# Fitting a minibinder to a Pseudomonas DNA-binding protein

A histidine sits on a loop in an otherwise helical binding site, among leucines and scattered charges. The site belongs to our target, a DNA-binding protein from Pseudomonas, and its partner here is a 91-residue minibinder.

Target sequence, possibly a single domain: MELSKAVGAALKEIRESKGLTQEDFVGVSGRTYLSEIERGLKSPTLEKLDQLAARMGVHPLELLVVCYAKRGALSQEEVVKLLLERLNVRMGKIT

Starting binder: MDEEVIEAFLALVAFARAVAKSPKLSDEELVRKIEEGKRFARALGEAFLEEAGGDPEARKEIRILTYWTVDFFDRALEEGRRLREERRRRQ

Folding the sequences together gives this model.
């Protein structure tokens, strides 16, 4: 899945799981812009993702974990395993 | 947005979640592992800033990700303490 589509799908999933509509984001994003993000037509900045995540009551890194799982067609457990393997390599270089 | 950078910080998020939920860590061990994780997040951020050189957008993104990750570790500590208190009440 393309990154922009994965971001949009993650936002929509979390928004719907919280019982929120696109209109509940007044003050953060216009409804048209949020719709375009969720459809994968626009890519938000990290600053915008922070604002969107805050409105949904989730940490922005929680949003990115969901996004990453959707992008790779992996379960969250599989994403965690893969990322920890990569971290061990990086930590070896730092330490 | 550099995917390698994001993946590295997401790996630390995964570590923080595992630490918070671990049934075998004491409150003191939890604090130590959270502090270790925060130190690694800052060191990782510094290493990526060095690699980015003068690229202002890359530097901004690295700083945001570092801040988010350190904040996530603080939240993981709160959650880990809450879970340990719940376990003690169930005994």
């Amino acid at each position: 899945m393309e990154l922009s589509k994965a971001v949009g799908a993650a936002l929509k999933e979390i928004r719907e799981s919280k019982g929120l509509t696109q209109e509940d984001f007044v003050g953060v994003s216009g409804r048209t812009y949020l719709s375009e993000i969720e459809r994968g037509l626009k890519s938000p900045t990290l600053e915008k993702l922070d604002q969107l995540a805050a409105r949904m009551g989730v940490h922005p890194l929680e949003l990115l974990v969901v996004c990453y799982a959707k992008r790779g067609a992996l379960s969250q457990e599989e994403v965690v395993k893969l990322l920890l393997e990569r971290l061990n390599v990086r930590m070896g270089k730092i330490t | 947005m550099d995917e390698e950078v994001i993946e590295a910080f997401l790996a630390l998020v995964a570590f923080a979640r595992a630490v918070a939920k671990s049934p075998k860590l004491s409150d003191e061990e939890l604090v130590r592992k959270i502090e270790e994780g925060k130190r690694f997040a800052r060191a990782l951020g510094e290493a990526f800033l060095e690699e980015a050189g003068g690229d202002p957008e890359a530097r901004k993104e690295i700083r945001i990700l570092t801040y988010w990750t350190v904040d996530f570790f603080d939240r993981a500590l709160e959650e880990g303490r809450r879970l340990r208190e719940e376990r003690r009440r169930r005994q």

All structures and effects on binding described here are computed, not measured.

Binder helix 1 lies against target Y68, L83 and L87, beside target R86 and R90. Helix 3 covers target L46 and the histidine, H59. Each variant makes two swaps in the reference, meaning the best binder so far.

## 1. What do A8D and L10I do on helix 1?

Binder A8 rests against target R90, and L10 against target L64, Y68 and L83. The variant ranks about level with the reference. D8 forms a salt bridge with target R90 and I10 adds target V65, but extra contacts bring no clear gain.

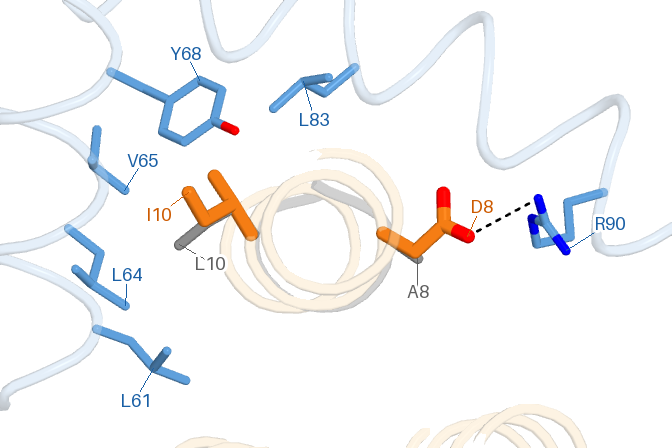
L10I and A8D near target V65, Y68 and R90, with old side chains gray, new ones orange and target residues blue. In every panel, a dashed line is a polar contact in that particular model; a bond that most other predictions lack is treated as absent in the text.

## 2. How do the hydrophobic swaps E7V and R17I fare?

Binder E7 hydrogen-bonds to target Y68 and pairs with target R86, while R17, also on helix 1, grazes target E62, V65 and Q76. The ranking hardly moves. V7 still touches both partners and I17 makes no lasting contact, so E7's polar bonds seem dispensable here.

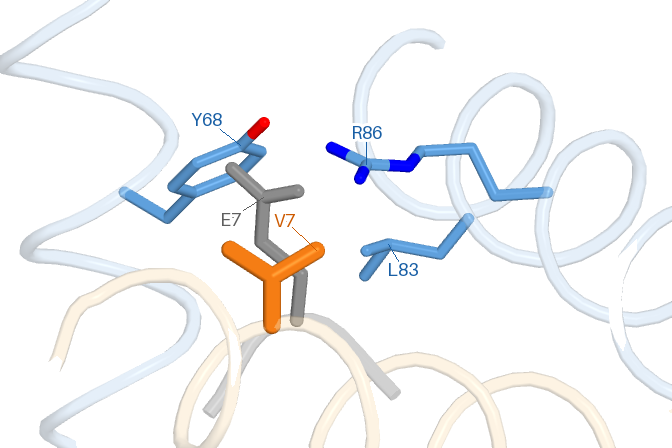
E7V beside target Y68, L83 and R86.

## 3. What happens on helix 3 with E61W and T69V?

Binder E61 leans on target L46, and T69 just brushes target L61. This variant ranks far lower. It has no reliable modelled pose, so crowding by the tryptophan or loss of the threonine hydroxyl are only guesses.

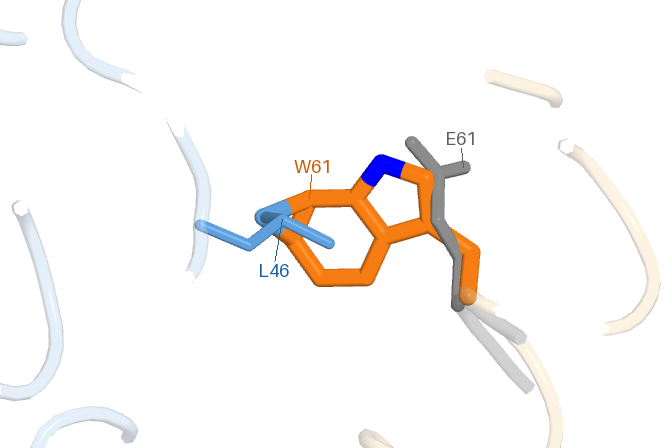
E61W beside target L46.

## 4. What about E3M and E61Y?

Binder E3, early in helix 1, forms a salt bridge with target R71, while E61 touches target L46. The result is a near tie. M3 lies against target Y68 and R71, and Y61 keeps target L46 as binder M1 loses it. New packing may offset the lost bridge.

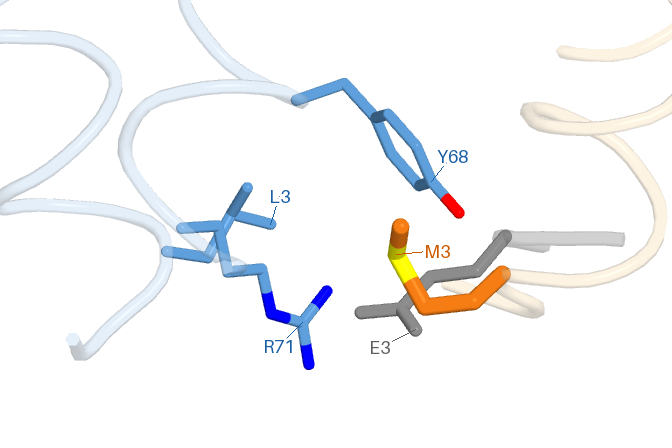
E3M near target L3, Y68 and R71.

## 5. Where do E4D and F48E land?

Binder E4 on helix 1 bridges to target R90, which F48 on helix 2 only skims. The pair ranks alongside the reference. The shorter D4 scarcely reaches that arginine and E48 has no stable contact, suggesting the bridge matters little.

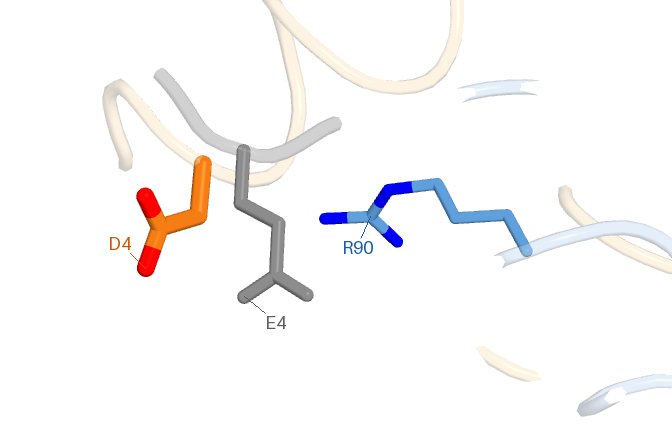
E4D beside target R90.

## 6. What do the aromatics in E7F and E51W bring?

Binder E7 engages target Y68 and R86, whereas E51 on helix 2 has no regular target partner. The design ranks lower. F7 settles on target L83 and R86, binder I6 picks up target Y68, and binder W68 loses target L64. W51 stays off the interface. The phenyl ring may be too bulky, though either swap could be responsible.

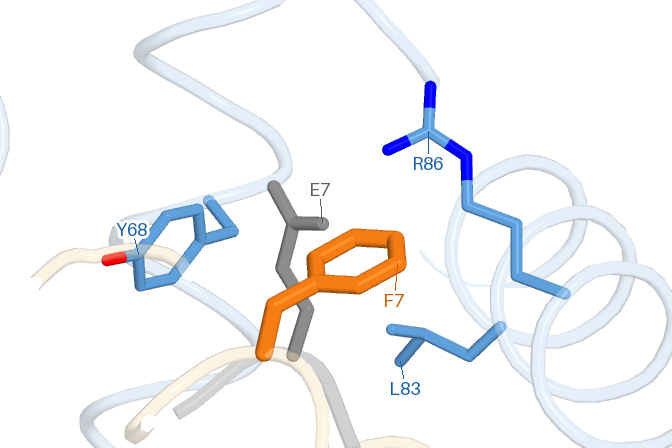
E7F among target Y68, L83 and R86.

## 7. How does E4M combine with I64F?

Binder E4 pairs with target R90, and I64 on helix 3 sits against target L46 and E47. Together the swaps rank lower. M4 nearly leaves target R90, which binder E7 now bridges, and binder W68 loses target L64. F64 keeps both neighbours, but its ring may fit them less well.

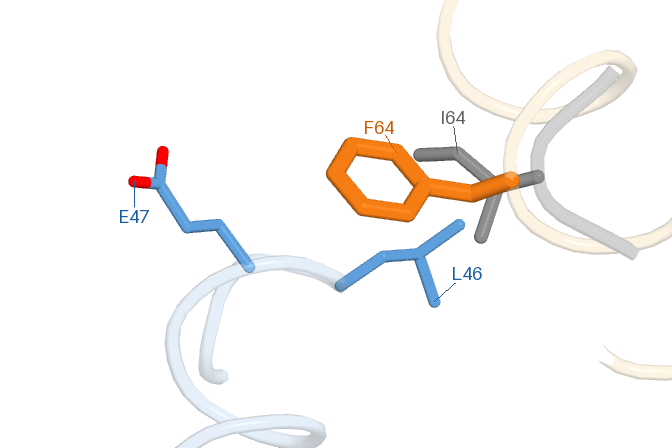
I64F against target L46 and E47.

## 8. What follows from T69Y and F72N?

On helix 3, binder T69 lightly touches target L61, and F72 covers target H59 and E62. The variant ranks much lower, with no trustworthy pose. Tyrosine may crowd the interface, or the small, polar asparagine may leave the histidine uncovered.

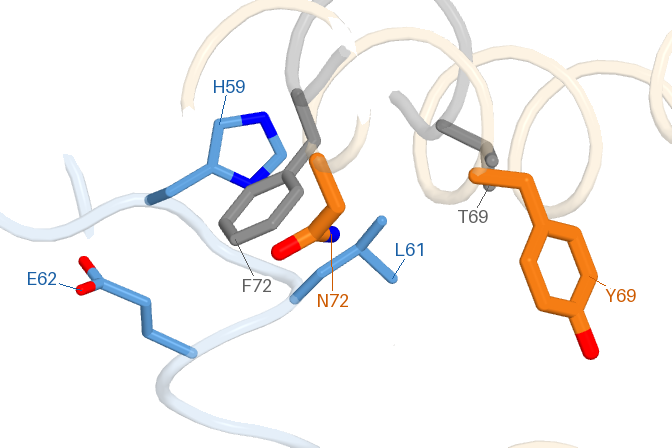
F72N and T69Y laid onto the earlier design's pose, near target H59, L61 and E62.

## 9. How do two leucines, E7L and F48L, compare?

Binder E7 bonds to target Y68 and R86, and F48 grazes target R90. The rank is essentially unchanged. L7 contacts target Y68, L83 and R86, L48 has no steady partner, and binder E4 takes over the bridge, perhaps compensating. Binder W68 again loses target L64, so that loss alone seems not to explain earlier drops.

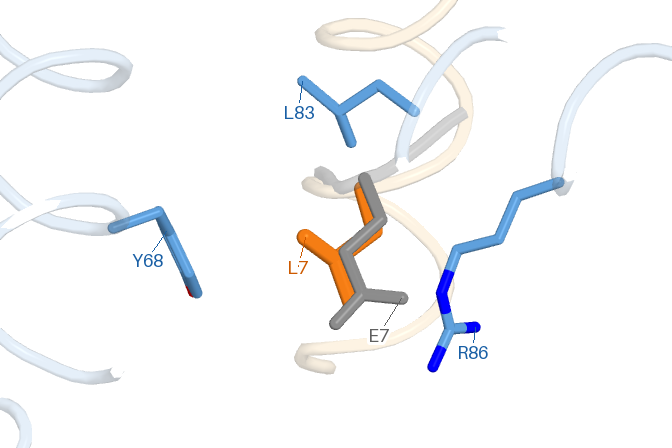
E7L among target Y68, L83 and R86.

## 10. What is the effect of E3D and R17E?

Binder E3 pairs with target R71, while R17 skims target E62, V65 and Q76. Little separates this variant from the reference. D3 keeps the bridge, and E17 sits near the like-charged target E62 without evident cost, possibly because water screens the repulsion.

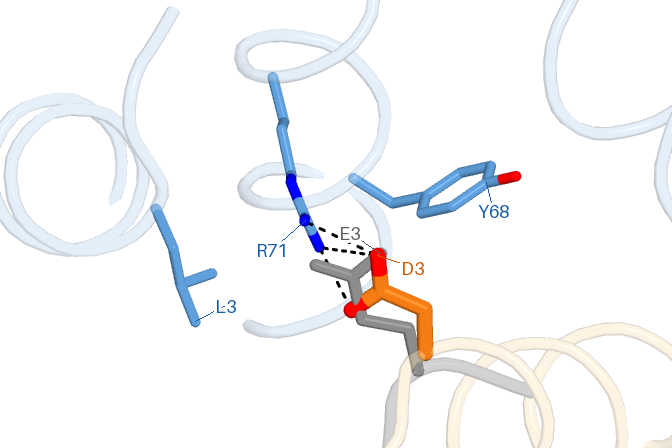
E3D near target L3, Y68 and R71.

## 11. What comes of R17M and D71I?

Binder R17 brushes target E62, V65 and Q76, and D71 on helix 3 hydrogen-bonds to target H59. This pair ranks far lower and yields no dependable pose. Since position 17 tolerates other replacements, losing the bond to the histidine is the likelier cause.

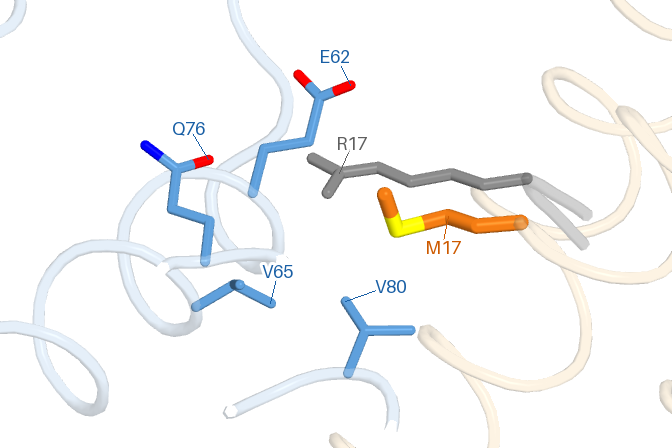
R17M near target E62, V65, Q76 and V80.

## 12. How do R17I and K60R fare together?

Binder R17 only grazes the patch around target E62, while K60 on helix 3 bridges to target E47. The variant ranks higher, and both swaps enter the reference. I17 has no stable contact and R60 keeps the bridge. Arginine's broad charged group may hold the glutamate better, but the contacts do not settle it.

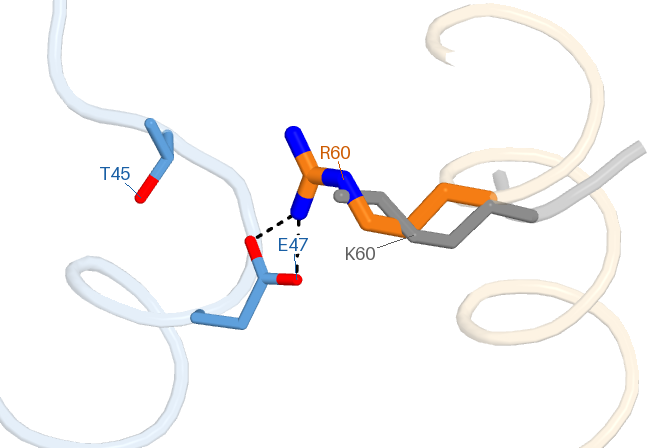
K60R beside target T45 and E47.

## 13. What happens with A11E and E61D?

Binder A11 on helix 1 rests on target L83 and L87, and E61 on target L46. The design ranks far higher and becomes the reference, carrying both swaps forward.

E11 retains both leucines and bridges to target R86 and R90, while D61 stays on target L46. Binder W68 gains a hydrogen bond to target D50, binder A14 reaches target L83, and binder F72 reaches target L61. Glutamate plausibly suits position 11 because its carbon stem lies on leucines while its tip meets arginines, though neither swap is tested alone.

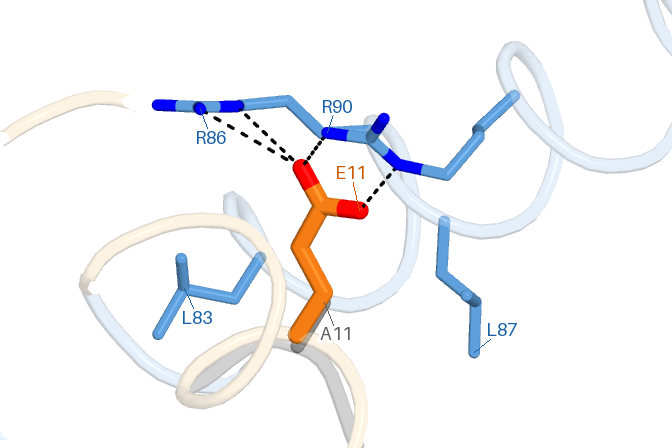
A11E among target L83, R86, L87 and R90.

## 14. What do the larger side chains of L10Y and T69L do?

Binder L10 nestles among target L64, Y68 and L83, and T69 skims target L61. The variant ranks far below the reference. Y10 keeps those neighbours and L69 presses on target L61. Despite some added packing elsewhere, binder E3 loses target L3 and its bridge to target R71, and binder L12 loses target L87. Extra bulk may be shifting helix 1.

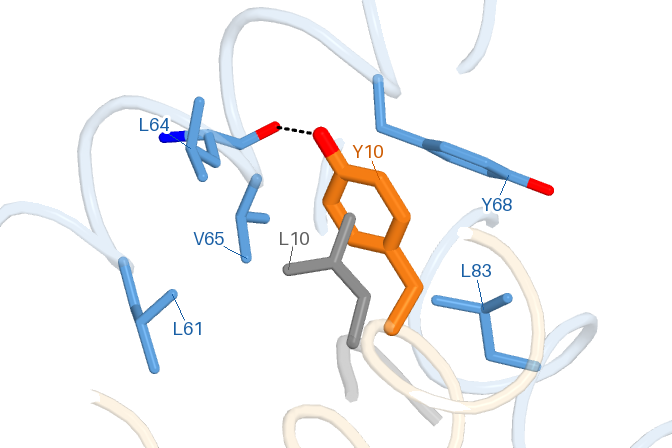
L10Y among target L64, Y68 and L83.

## 15. Where do E7K and I64F rank?

Binder E7 touches target Y68 and pairs with target R86, while I64 contacts target L46 and E47. They rank much lower. K7 puts a positive charge beside target R86, which binder E4 now bridges. F64 keeps its neighbours, but binder R60 loses target E47. Repulsion and crowding may both contribute.

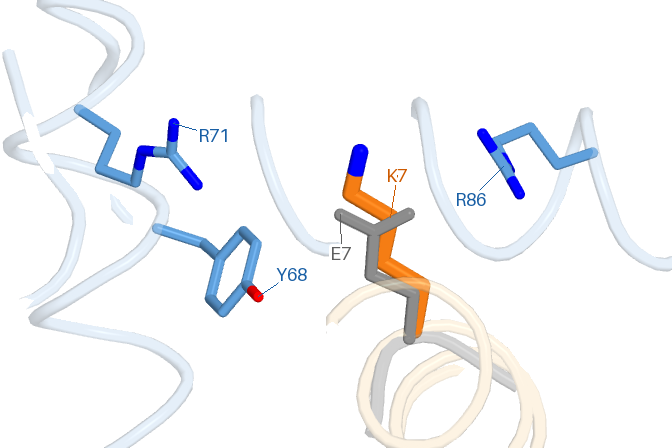
E7K near target Y68, R71 and R86.

## 16. What changes with E3P and I17K?

In the current reference, binder E3 touches target L3 and bridges to target R71, and I17 meets target V80. The ranking holds about steady. P3 scarcely reaches the target, and binder W68 loses its bond to target D50. New bridges from K17 to target E62 and from binder E7 to target R71 may compensate.

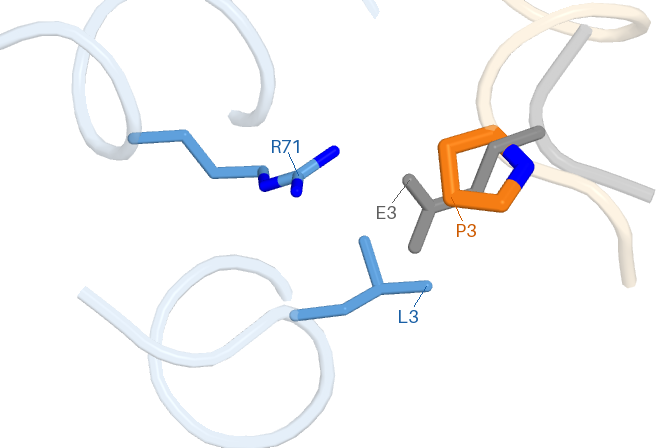
E3P near target L3 and R71.

## 17. How does E7D combine with R75Y?

Binder E7 contacts target Y68 and R86, and R75 on helix 3 lies against target H59. The combination ranks far lower. D7 bonds to target Y68, R71 and R86, while Y75 leaves the histidine to hydrogen-bond with target E62. Uncovering the histidine may be the cost, although the shorter D7 could also pull helix 1 out of place.

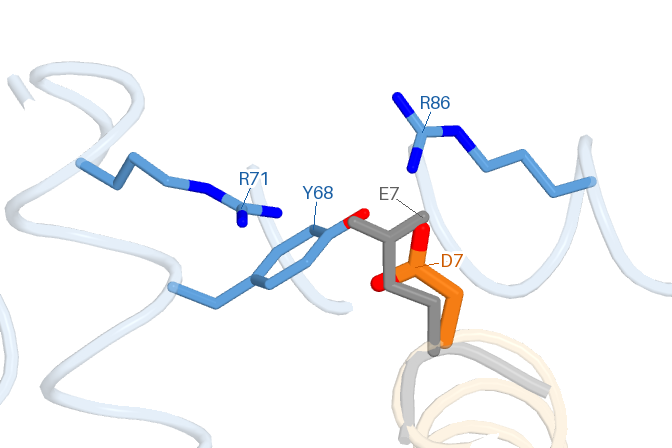
E7D near target Y68, R71 and R86.

## What does this target want from a binder?

The best design overall is variant 13, which carries A11E, R17I, K60R and E61D and ranks far higher than the start.

Its sequence: MDEEVIEAFLELVAFAIAVAKSPKLSDEELVRKIEEGKRFARALGEAFLEEAGGDPEARRDIRILTYWTVDFFDRALEEGRRLREERRRRQ

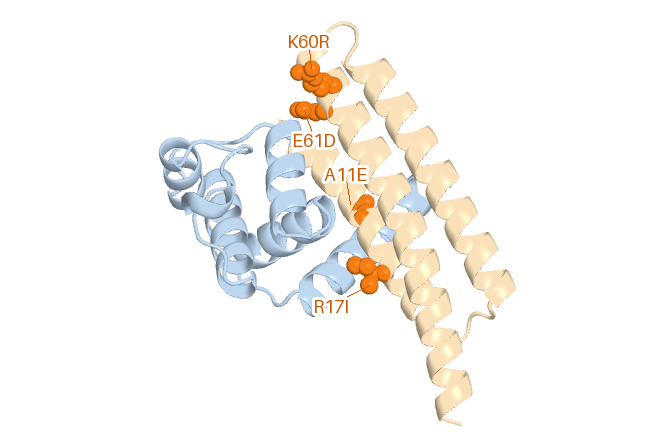
The final complex, with the target pale blue, the binder pale orange and side chains that differ from the start as orange spheres.

On binder helix 1, the predictions favor aliphatic packing from L10 and its neighbours, with a glutamate at 11 reaching target R86 and R90. On helix 3, they favor arginine at 60 facing target E47, and D61, I64 and L65 around target L46. They also favor enclosing target H59 with the binder's aromatic W68 and F72, hydrogen-bonding D71 and long-chained R75.

Binder positions 3, 17 and 48 appear permissive, and position 7 accepts valine or leucine. Because swaps come in pairs, blame is tentative, but the predictions disfavor aromatic rings at 7, 10 and 64, lysine at 7, replacing T69, and disturbing the side chains around the target's histidine.